Edits to a nanobody modelled against QatB

The target was QatB, a protein associated with the Qat anti-phage system, from Actinomycetes. The sequence used may represent a single domain.

Target sequence: MPSDDPADSSTDNAPDDPDRPRPQEAPPARFRDTRRSLTSYARNGDSRDLRRALSHYVRSGYGGTTTMTRRLGATAVTAGRLGTMFQSGRTPDGTSLRDAALANGSDANAVLDAIVDAASPADGTQDKEASRVSIRNALSDLLVRFPDADLFALTEAQRNYVIERYAAFDVYARFCLDLQKTVLDKAPDAVTGMRRLRYIREFISEQVSASFRRIRDEDAPPTTRSIAQLTRAALRETLAVFEEYTS

Starting binder, a 122-residue nanobody: QVQLVESGGGSVQPGESLRLSCQASGRTILFFFMAWYRQAPGKQRELVARIGILGDTDYGDSAWGRFTISRDNTRNTVYLQMTSLNVEDTAVYYCNGLDPFGGPDEEDFEYWGRGTQVTVSS

In silico complex, binder last:
Amino acid sequence: MPSDDPADSSTDNAPDDPDRPRPQEAPPARFRDTRRSLTSYARNGDSRDLRRALSHYVRSGYGGTTTMTRRLGATAVTAGRLGTMFQSGRTPDGTSLRDAALANGSDANAVLDAIVDAASPADGTQDKEASRVSIRNALSDLLVRFPDADLFALTEAQRNYVIERYAAFDVYARFCLDLQKTVLDKAPDAVTGMRRLRYIREFISEQVSASFRRIRDEDAPPTTRSIAQLTRAALRETLAVFEEYTS
Amino acid sequence: QVQLVESGGGSVQPGESLRLSCQASGRTILFFFMAWYRQAPGKQRELVARIGILGDTDYGDSAWGRFTISRDNTRNTVYLQMTSLNVEDTAVYYCNGLDPFGGPDEEDFEYWGRGTQVTVSS
């Protein structure tokens, strides 16, 4: 259909149009201390300000490590589904992952979309869409890191990598939903703002990976702990580290 | 890989309205900062409107009060509703997207469409 679909046009032109941006709301008070530190980071690039912002984000923004870990429960569940799918080669409903993905289409994008759909079915909410973006980007990073990876036969190292990137990206996506505007508004220019956000993404990713390594080392020899349980533990560790940056 | 394709340009008379669309493909624009820029012949490209991931907007001086940017993440599309068009609005209009999940280089986090022509003449 052409982009001038009458339904789209009528929606955009009405005063009560649900697609029209709402008037800008006041920033949430729970992020006030986070925004202050993050503003300094956006302007100057000093990682000490980022660490301070992350501490306030967990402590004041989400009520501490335990509360925020609970809010990331869906992240852990989704990581478990993703990991189980790659381990078993089957979607949650028991069909072959390869067959389900290739039925969606043979190009790389269609295959990735099918995997995202299987691991995190759309439900129209922003949080679910953030999770789906995080999976898609983790899969893309996997293929950059391991160009010869077979998405239908990942090695254990490749599965661990994608789970860790997914978890990190989901934390980063939540941070973006909460605070991306502050970084872009306060940076000297848009390109610098994007570089600040990239550094935040990699900073979070490095800590998430370190947390997963620590948790897996605690579980040697192998335990019965599920991928979801390991992810929850790694996220809790990550958030605890962030919260303590200002102790 | 992200592609941005603009549509809805055309020729109109002063005072009329147009609605531009920018369809993204390859990845969702959920986290993209999206913008419209324009470039008139012999002039530098200038910001028309910008919209953040929560729907917050900024407008360039030439667009303020007359144009409205909006986004529909479910259709992976950004719109520019232009009203009260005048001859000075004649330009090629470009869709722009900034992806905070992108790679280290500008080519990996910034995307441009090919543009759509808007012509306002009597």

The site was mainly helical, drawing on target residues from Q126 to V144 and from F169 to R201, with a small contribution from the loop spanning P15 to P21. Both chains are numbered sequentially, without an antibody numbering scheme. All structures and binding outcomes described here were computed, and none was measured. Each round made one edit to the incumbent, the best design up to that point, and was judged against it.

The first round made F101Q in the binder's CDR3. The phenylalanine had lain against target V133, N137, F169, Y172 and A173, with its backbone hydrogen-bonded to R201. With F101Q, the binder was expected to bind far less tightly. No reliable pose emerged, plausibly because a polar amide was a poor substitute for a ring in this largely nonpolar pocket.

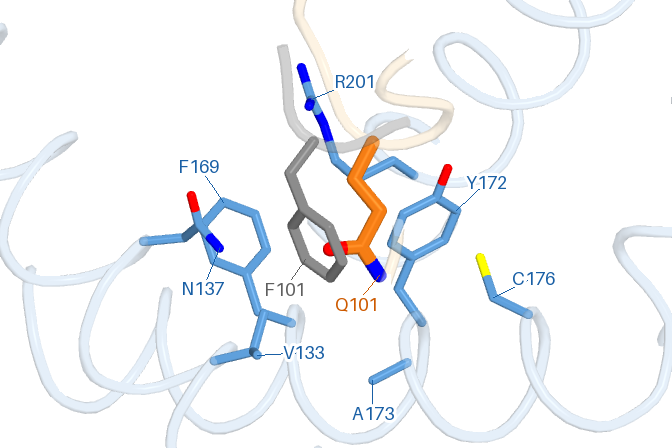
F101Q laid onto the earlier pose near V133, F169, Y172 and A173, with the old side chain gray, the new one orange and target residues blue. The close-ups each come from a single predicted structure, whose polar contacts are dashed; the text follows the consensus of the predictions, so the two can differ.

Round 2 made G103V in the same loop, where the glycine had only grazed target R198. The edit was expected to lower affinity, and the variant could not be placed with confidence. A branched residue may have crowded the loop or restricted a backbone shape that glycine allowed.

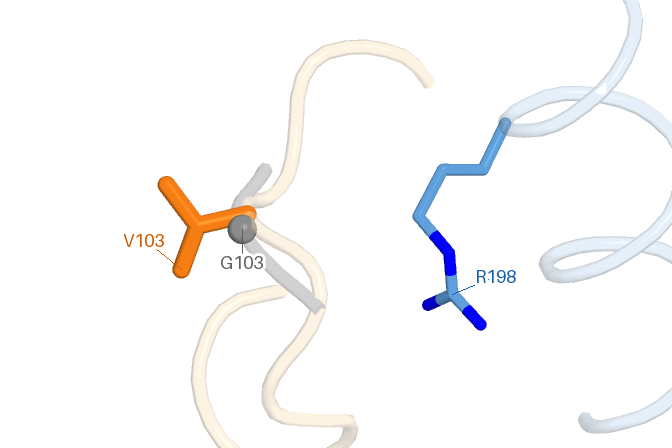
G103V beside target R198.

Round 3 made F31H in CDR1. This ring had rested on target A130, V133, A173, C176 and L177, and its backbone had hydrogen-bonded to Q180. Predicted binding went down sharply, leaving no dependable pose. Histidine is aromatic but smaller and more polar, which probably suited this hydrophobic patch badly.

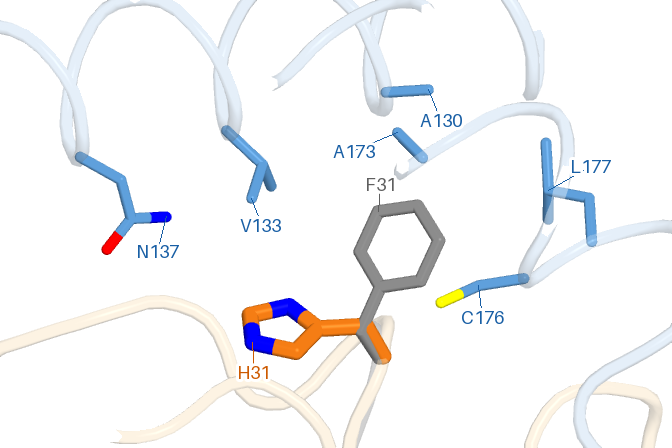
F31H laid onto the earlier pose near target A130, V133, A173, C176 and L177.

Round 4 made F101M, again replacing the ring seated between target V133, F169 and Y172. Modelling suggested that the binder lost affinity. In a shifted pose, methionine touched V133, Y172 and A173 and made a backbone hydrogen bond to N137, but missed F169 and R201. Binder L30 also left V133, and P100 lost its bond to R201. A flexible hydrophobic chain apparently could not reproduce the ring's fit.

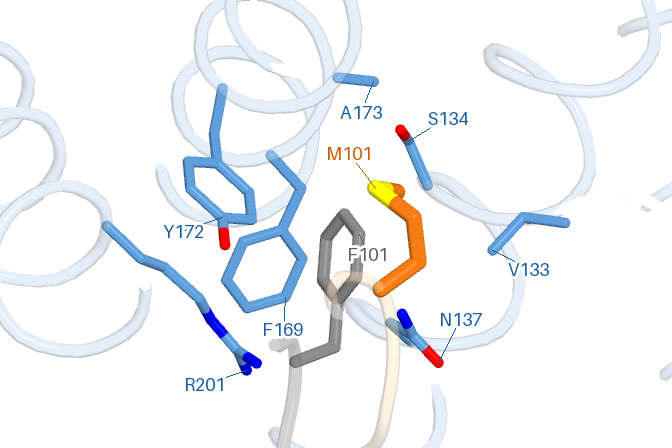
F101M among target V133, N137, F169, Y172 and A173.

Round 5 made L98F in CDR3, where leucine had contacted target M194. In this variant the predicted interaction was greatly weakened. The pose was too uncertain to show why, although the larger, rigid ring may have lacked room.

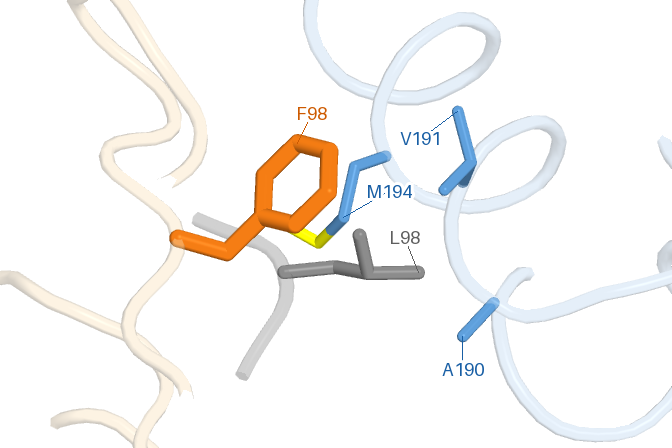
L98F near target A190, V191 and M194.

Round 6 made F109Q, replacing a CDR3 ring that had covered target V191 and M194. With F109Q applied, binding was predicted to be much reduced. No convincing complex formed, consistent with the loss of a nonpolar cover for those side chains.

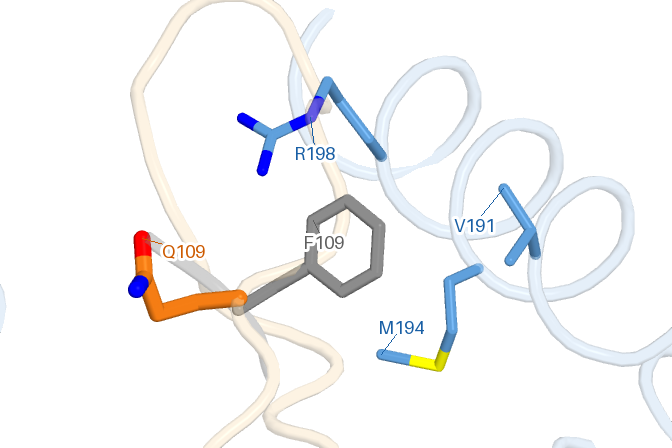
F109Q laid onto the earlier pose near target V191, M194 and R198.

Round 7 put leucine at the same contact with V191 and M194. With F109L, the binder was expected to bind far less tightly, and its placement was again unresolved. Hydrophobicity alone therefore seemed insufficient, and the ring's size or flatness probably mattered.

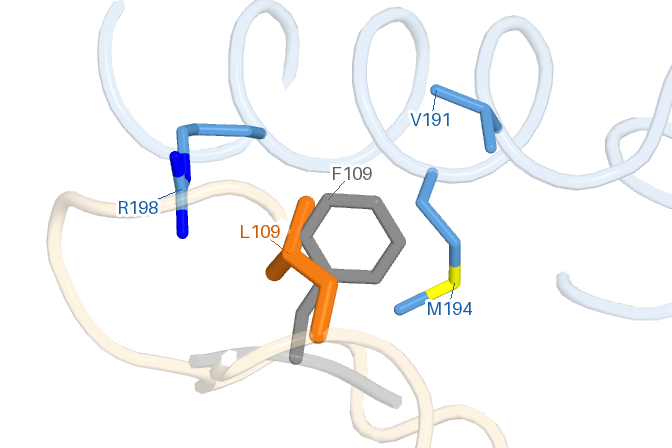
F109L near target V191, M194 and R198.

Round 8 tried F109R in place of that ring on V191 and M194. This edit was expected to lower affinity severely and gave no trustworthy pose. A positive charge near target R198 may have added a penalty, but the simplest explanation for all three substitutions was the missing ring.

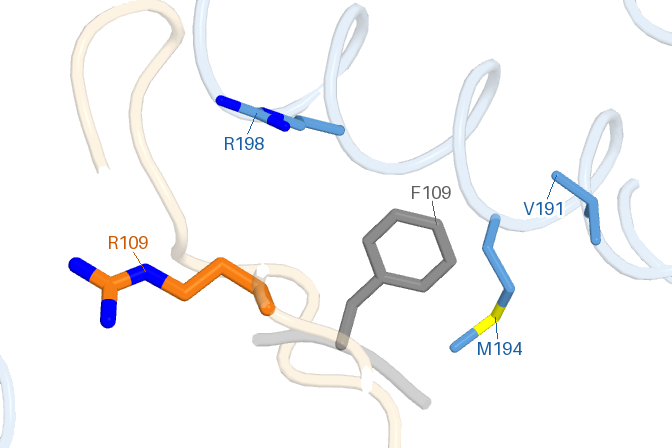
F109R near target V191, M194 and R198.

Round 9 made F33V in CDR1, where phenylalanine had pressed against target Q180 and L184. Predicted binding went up. The pose shifted, and valine kept L184 while giving up Q180. The contacts alone did not explain the gain, though less bulk may have let the binder settle more comfortably. F33V was carried forward.

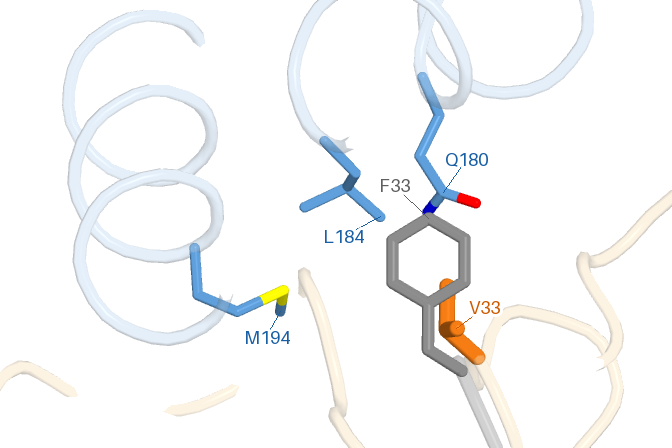
F33V near target Q180, L184 and M194.

Round 10 made G102S in CDR3, where the glycine backbone had hydrogen-bonded to target R201. Modelling suggested a loss of affinity. Serine kept that bond, and binder P100 even gained packing against Y172, so the contacts offered no explanation. As at position 103, the loop may have depended on glycine's conformational freedom.

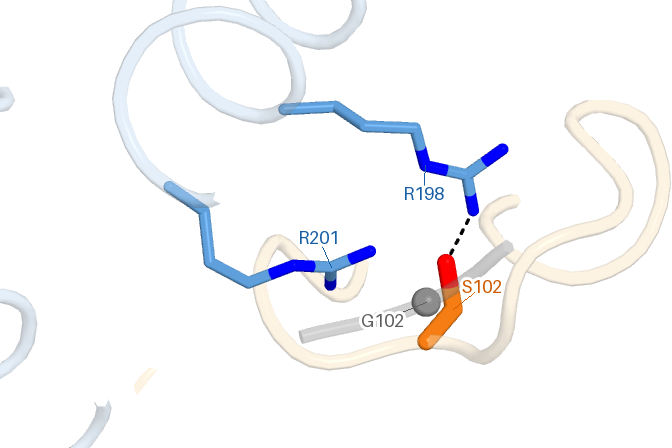
G102S beside target R198 and R201.

Round 11 made L30K in CDR1, replacing a leucine that had touched target E129 and V133. The modelled interaction was weakened. Lysine formed a salt bridge with E129 but left V133, and the pose moved. Binder D58 gained a salt bridge to K181, F31 reached E129 and F101 reached A130. However, F31 lost A173 and C176, and binder I53 also lost C176. The new charge pairs apparently did not repay the lost nonpolar packing.

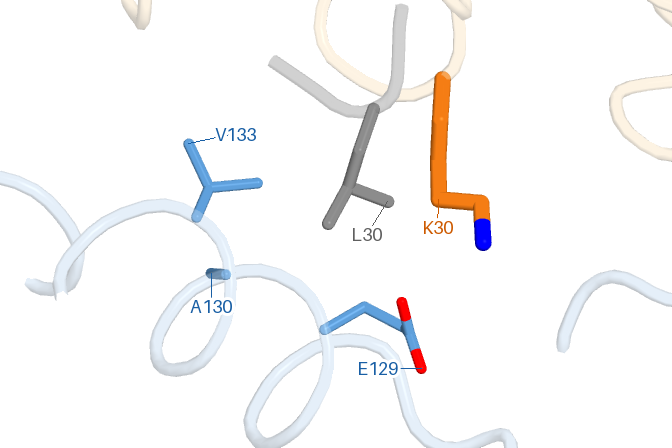
L30K near target E129, A130 and V133.

Round 12 made L30F, exchanging the same leucine on E129 and V133 for a ring. With L30F applied, binding was predicted to be enhanced. Phenylalanine retained both partners and extended to Q126 and A130, while binder P100 gained packing on Y172 and F109 on R195. Broader coverage of the helix, without surrendering V133, was the likely benefit. L30F joined F33V in the incumbent.

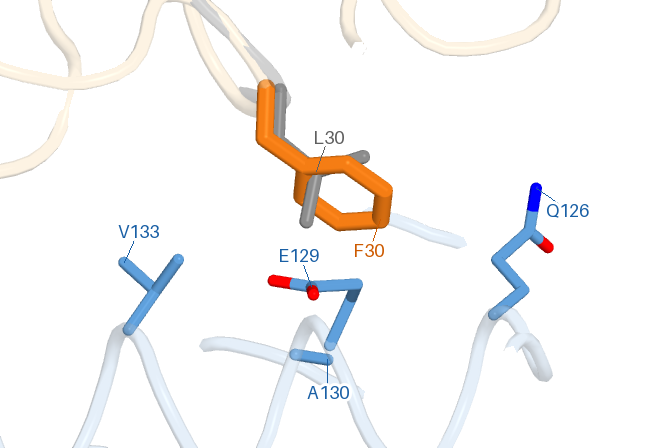
L30F against target Q126, E129, A130 and V133.

Round 13 made F101L, at the ring that still met target V133, N137, F169, Y172 and A173. The binder was expected to bind much less tightly. In the displaced pose, leucine touched V133 and Y172 and bonded to N137 through its backbone, but lost F169, A173 and R201. Binder P100 gained L197, whereas F30 lost V133, F31 lost C176 and V33 lost a contact with M194. An incompletely filled pocket seemed to unsettle CDR1 as well.

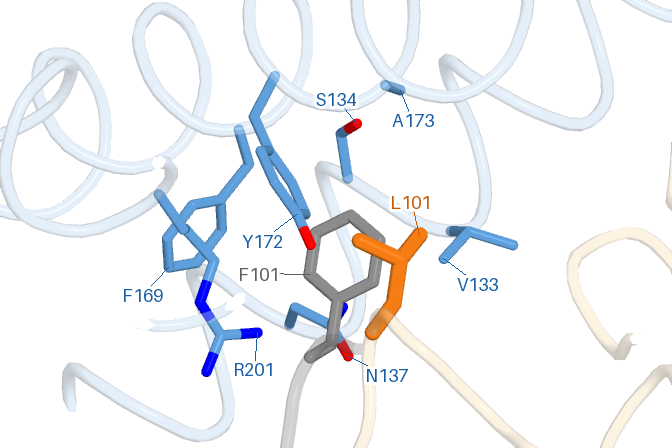
F101L among target V133, N137, F169, Y172 and A173.

Round 14 made P100V in CDR3. Proline had contacted target Y172 and M194, with backbone hydrogen bonds to Y172 and R201. The edit was expected to raise affinity. The pose shifted, and valine kept the bond to Y172 but traded the other contacts for Q180 and L197. Binder F101 added packing on S134 and R201, and G103 gained a backbone bond to R198, while V33 left L184 and M194 and L98 left A190. Removing proline's constraint may have let the loop seat better. P100V was retained.

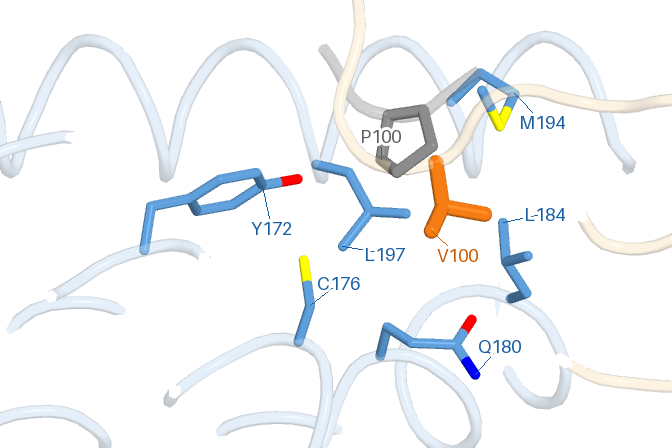
P100V near target Y172, Q180, M194 and L197.

Round 15 made F101A, removing a ring whose pocket now included target S134 and R201 alongside V133, F169 and Y172. Predicted binding went down. The pose shifted, and alanine kept only the backbone bond to R201, presumably leaving the pocket unfilled. The drop was milder than for leucine, but the incumbents differed, so the two could not be ranked by side-chain size.

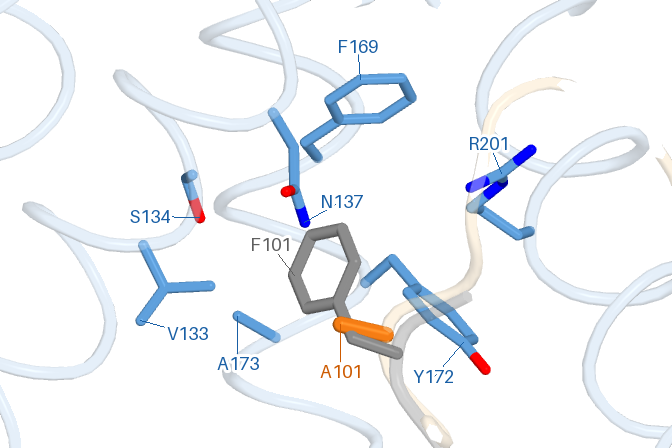
F101A near target V133, F169, Y172 and R201.

Round 16 made P104Y in CDR3, where proline had touched target V144 and hydrogen-bonded to R198 through its backbone. Modelling suggested that the binder retained about the same affinity. Tyrosine preserved both interactions and also reached D141, a contact that was perhaps too peripheral to matter. The incumbent kept P104.

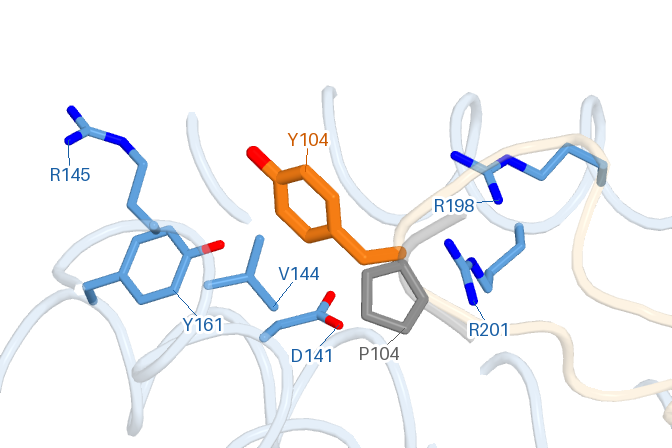
P104Y near target D141, V144 and R198.

The best design overall was L30F/F33V/P100V, which had a confidently modelled interface and was predicted to bind far better than the starting nanobody.

Final sequence: QVQLVESGGGSVQPGESLRLSCQASGRTIFFFVMAWYRQAPGKQRELVARIGILGDTDYGDSAWGRFTISRDNTRNTVYLQMTSLNVEDTAVYYCNGLDVFGGPDEEDFEYWGRGTQVTVSS

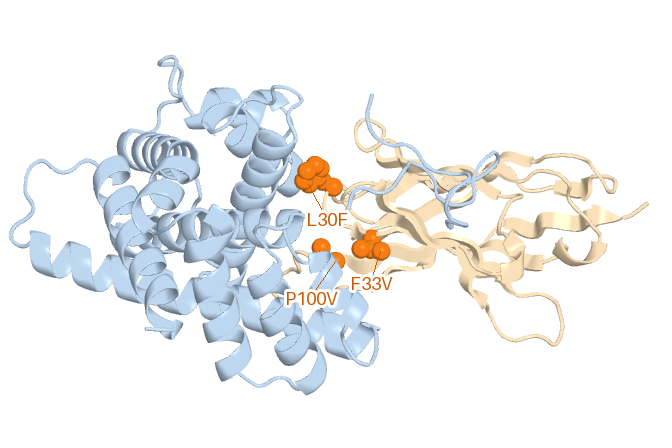
The whole final complex, with the target pale blue, the binder pale orange and the side chains that differ from the start as orange spheres.

Taken together, the predictions favored a binder that presented phenylalanine rings to QatB's nonpolar patches. Binder F101 filled the pocket around target V133, F169, Y172 and A173, F31 covered A130, C176 and L177, and F109 covered V191 and M194. Every replacement tried at these positions lowered predicted affinity, including the aliphatic ones at 101 and 109. A further ring at position 30, spanning target Q126 to V133, was preferred to leucine or lysine.

Elsewhere the predictions favored modest side chains: valine at 33, leucine over phenylalanine at 98, valine over proline at 100, and glycine at 102 and 103, where the backbone bonded to target R198 and R201. Position 104 accepted proline or tyrosine. In CDR2, I53 and L54 lay against target L177 and D56 paired with K181, although these positions were never varied. The changes to avoid were stripping the main rings, adding bulk at 98 or at the loop glycines, and giving up nonpolar packing for an exposed salt bridge.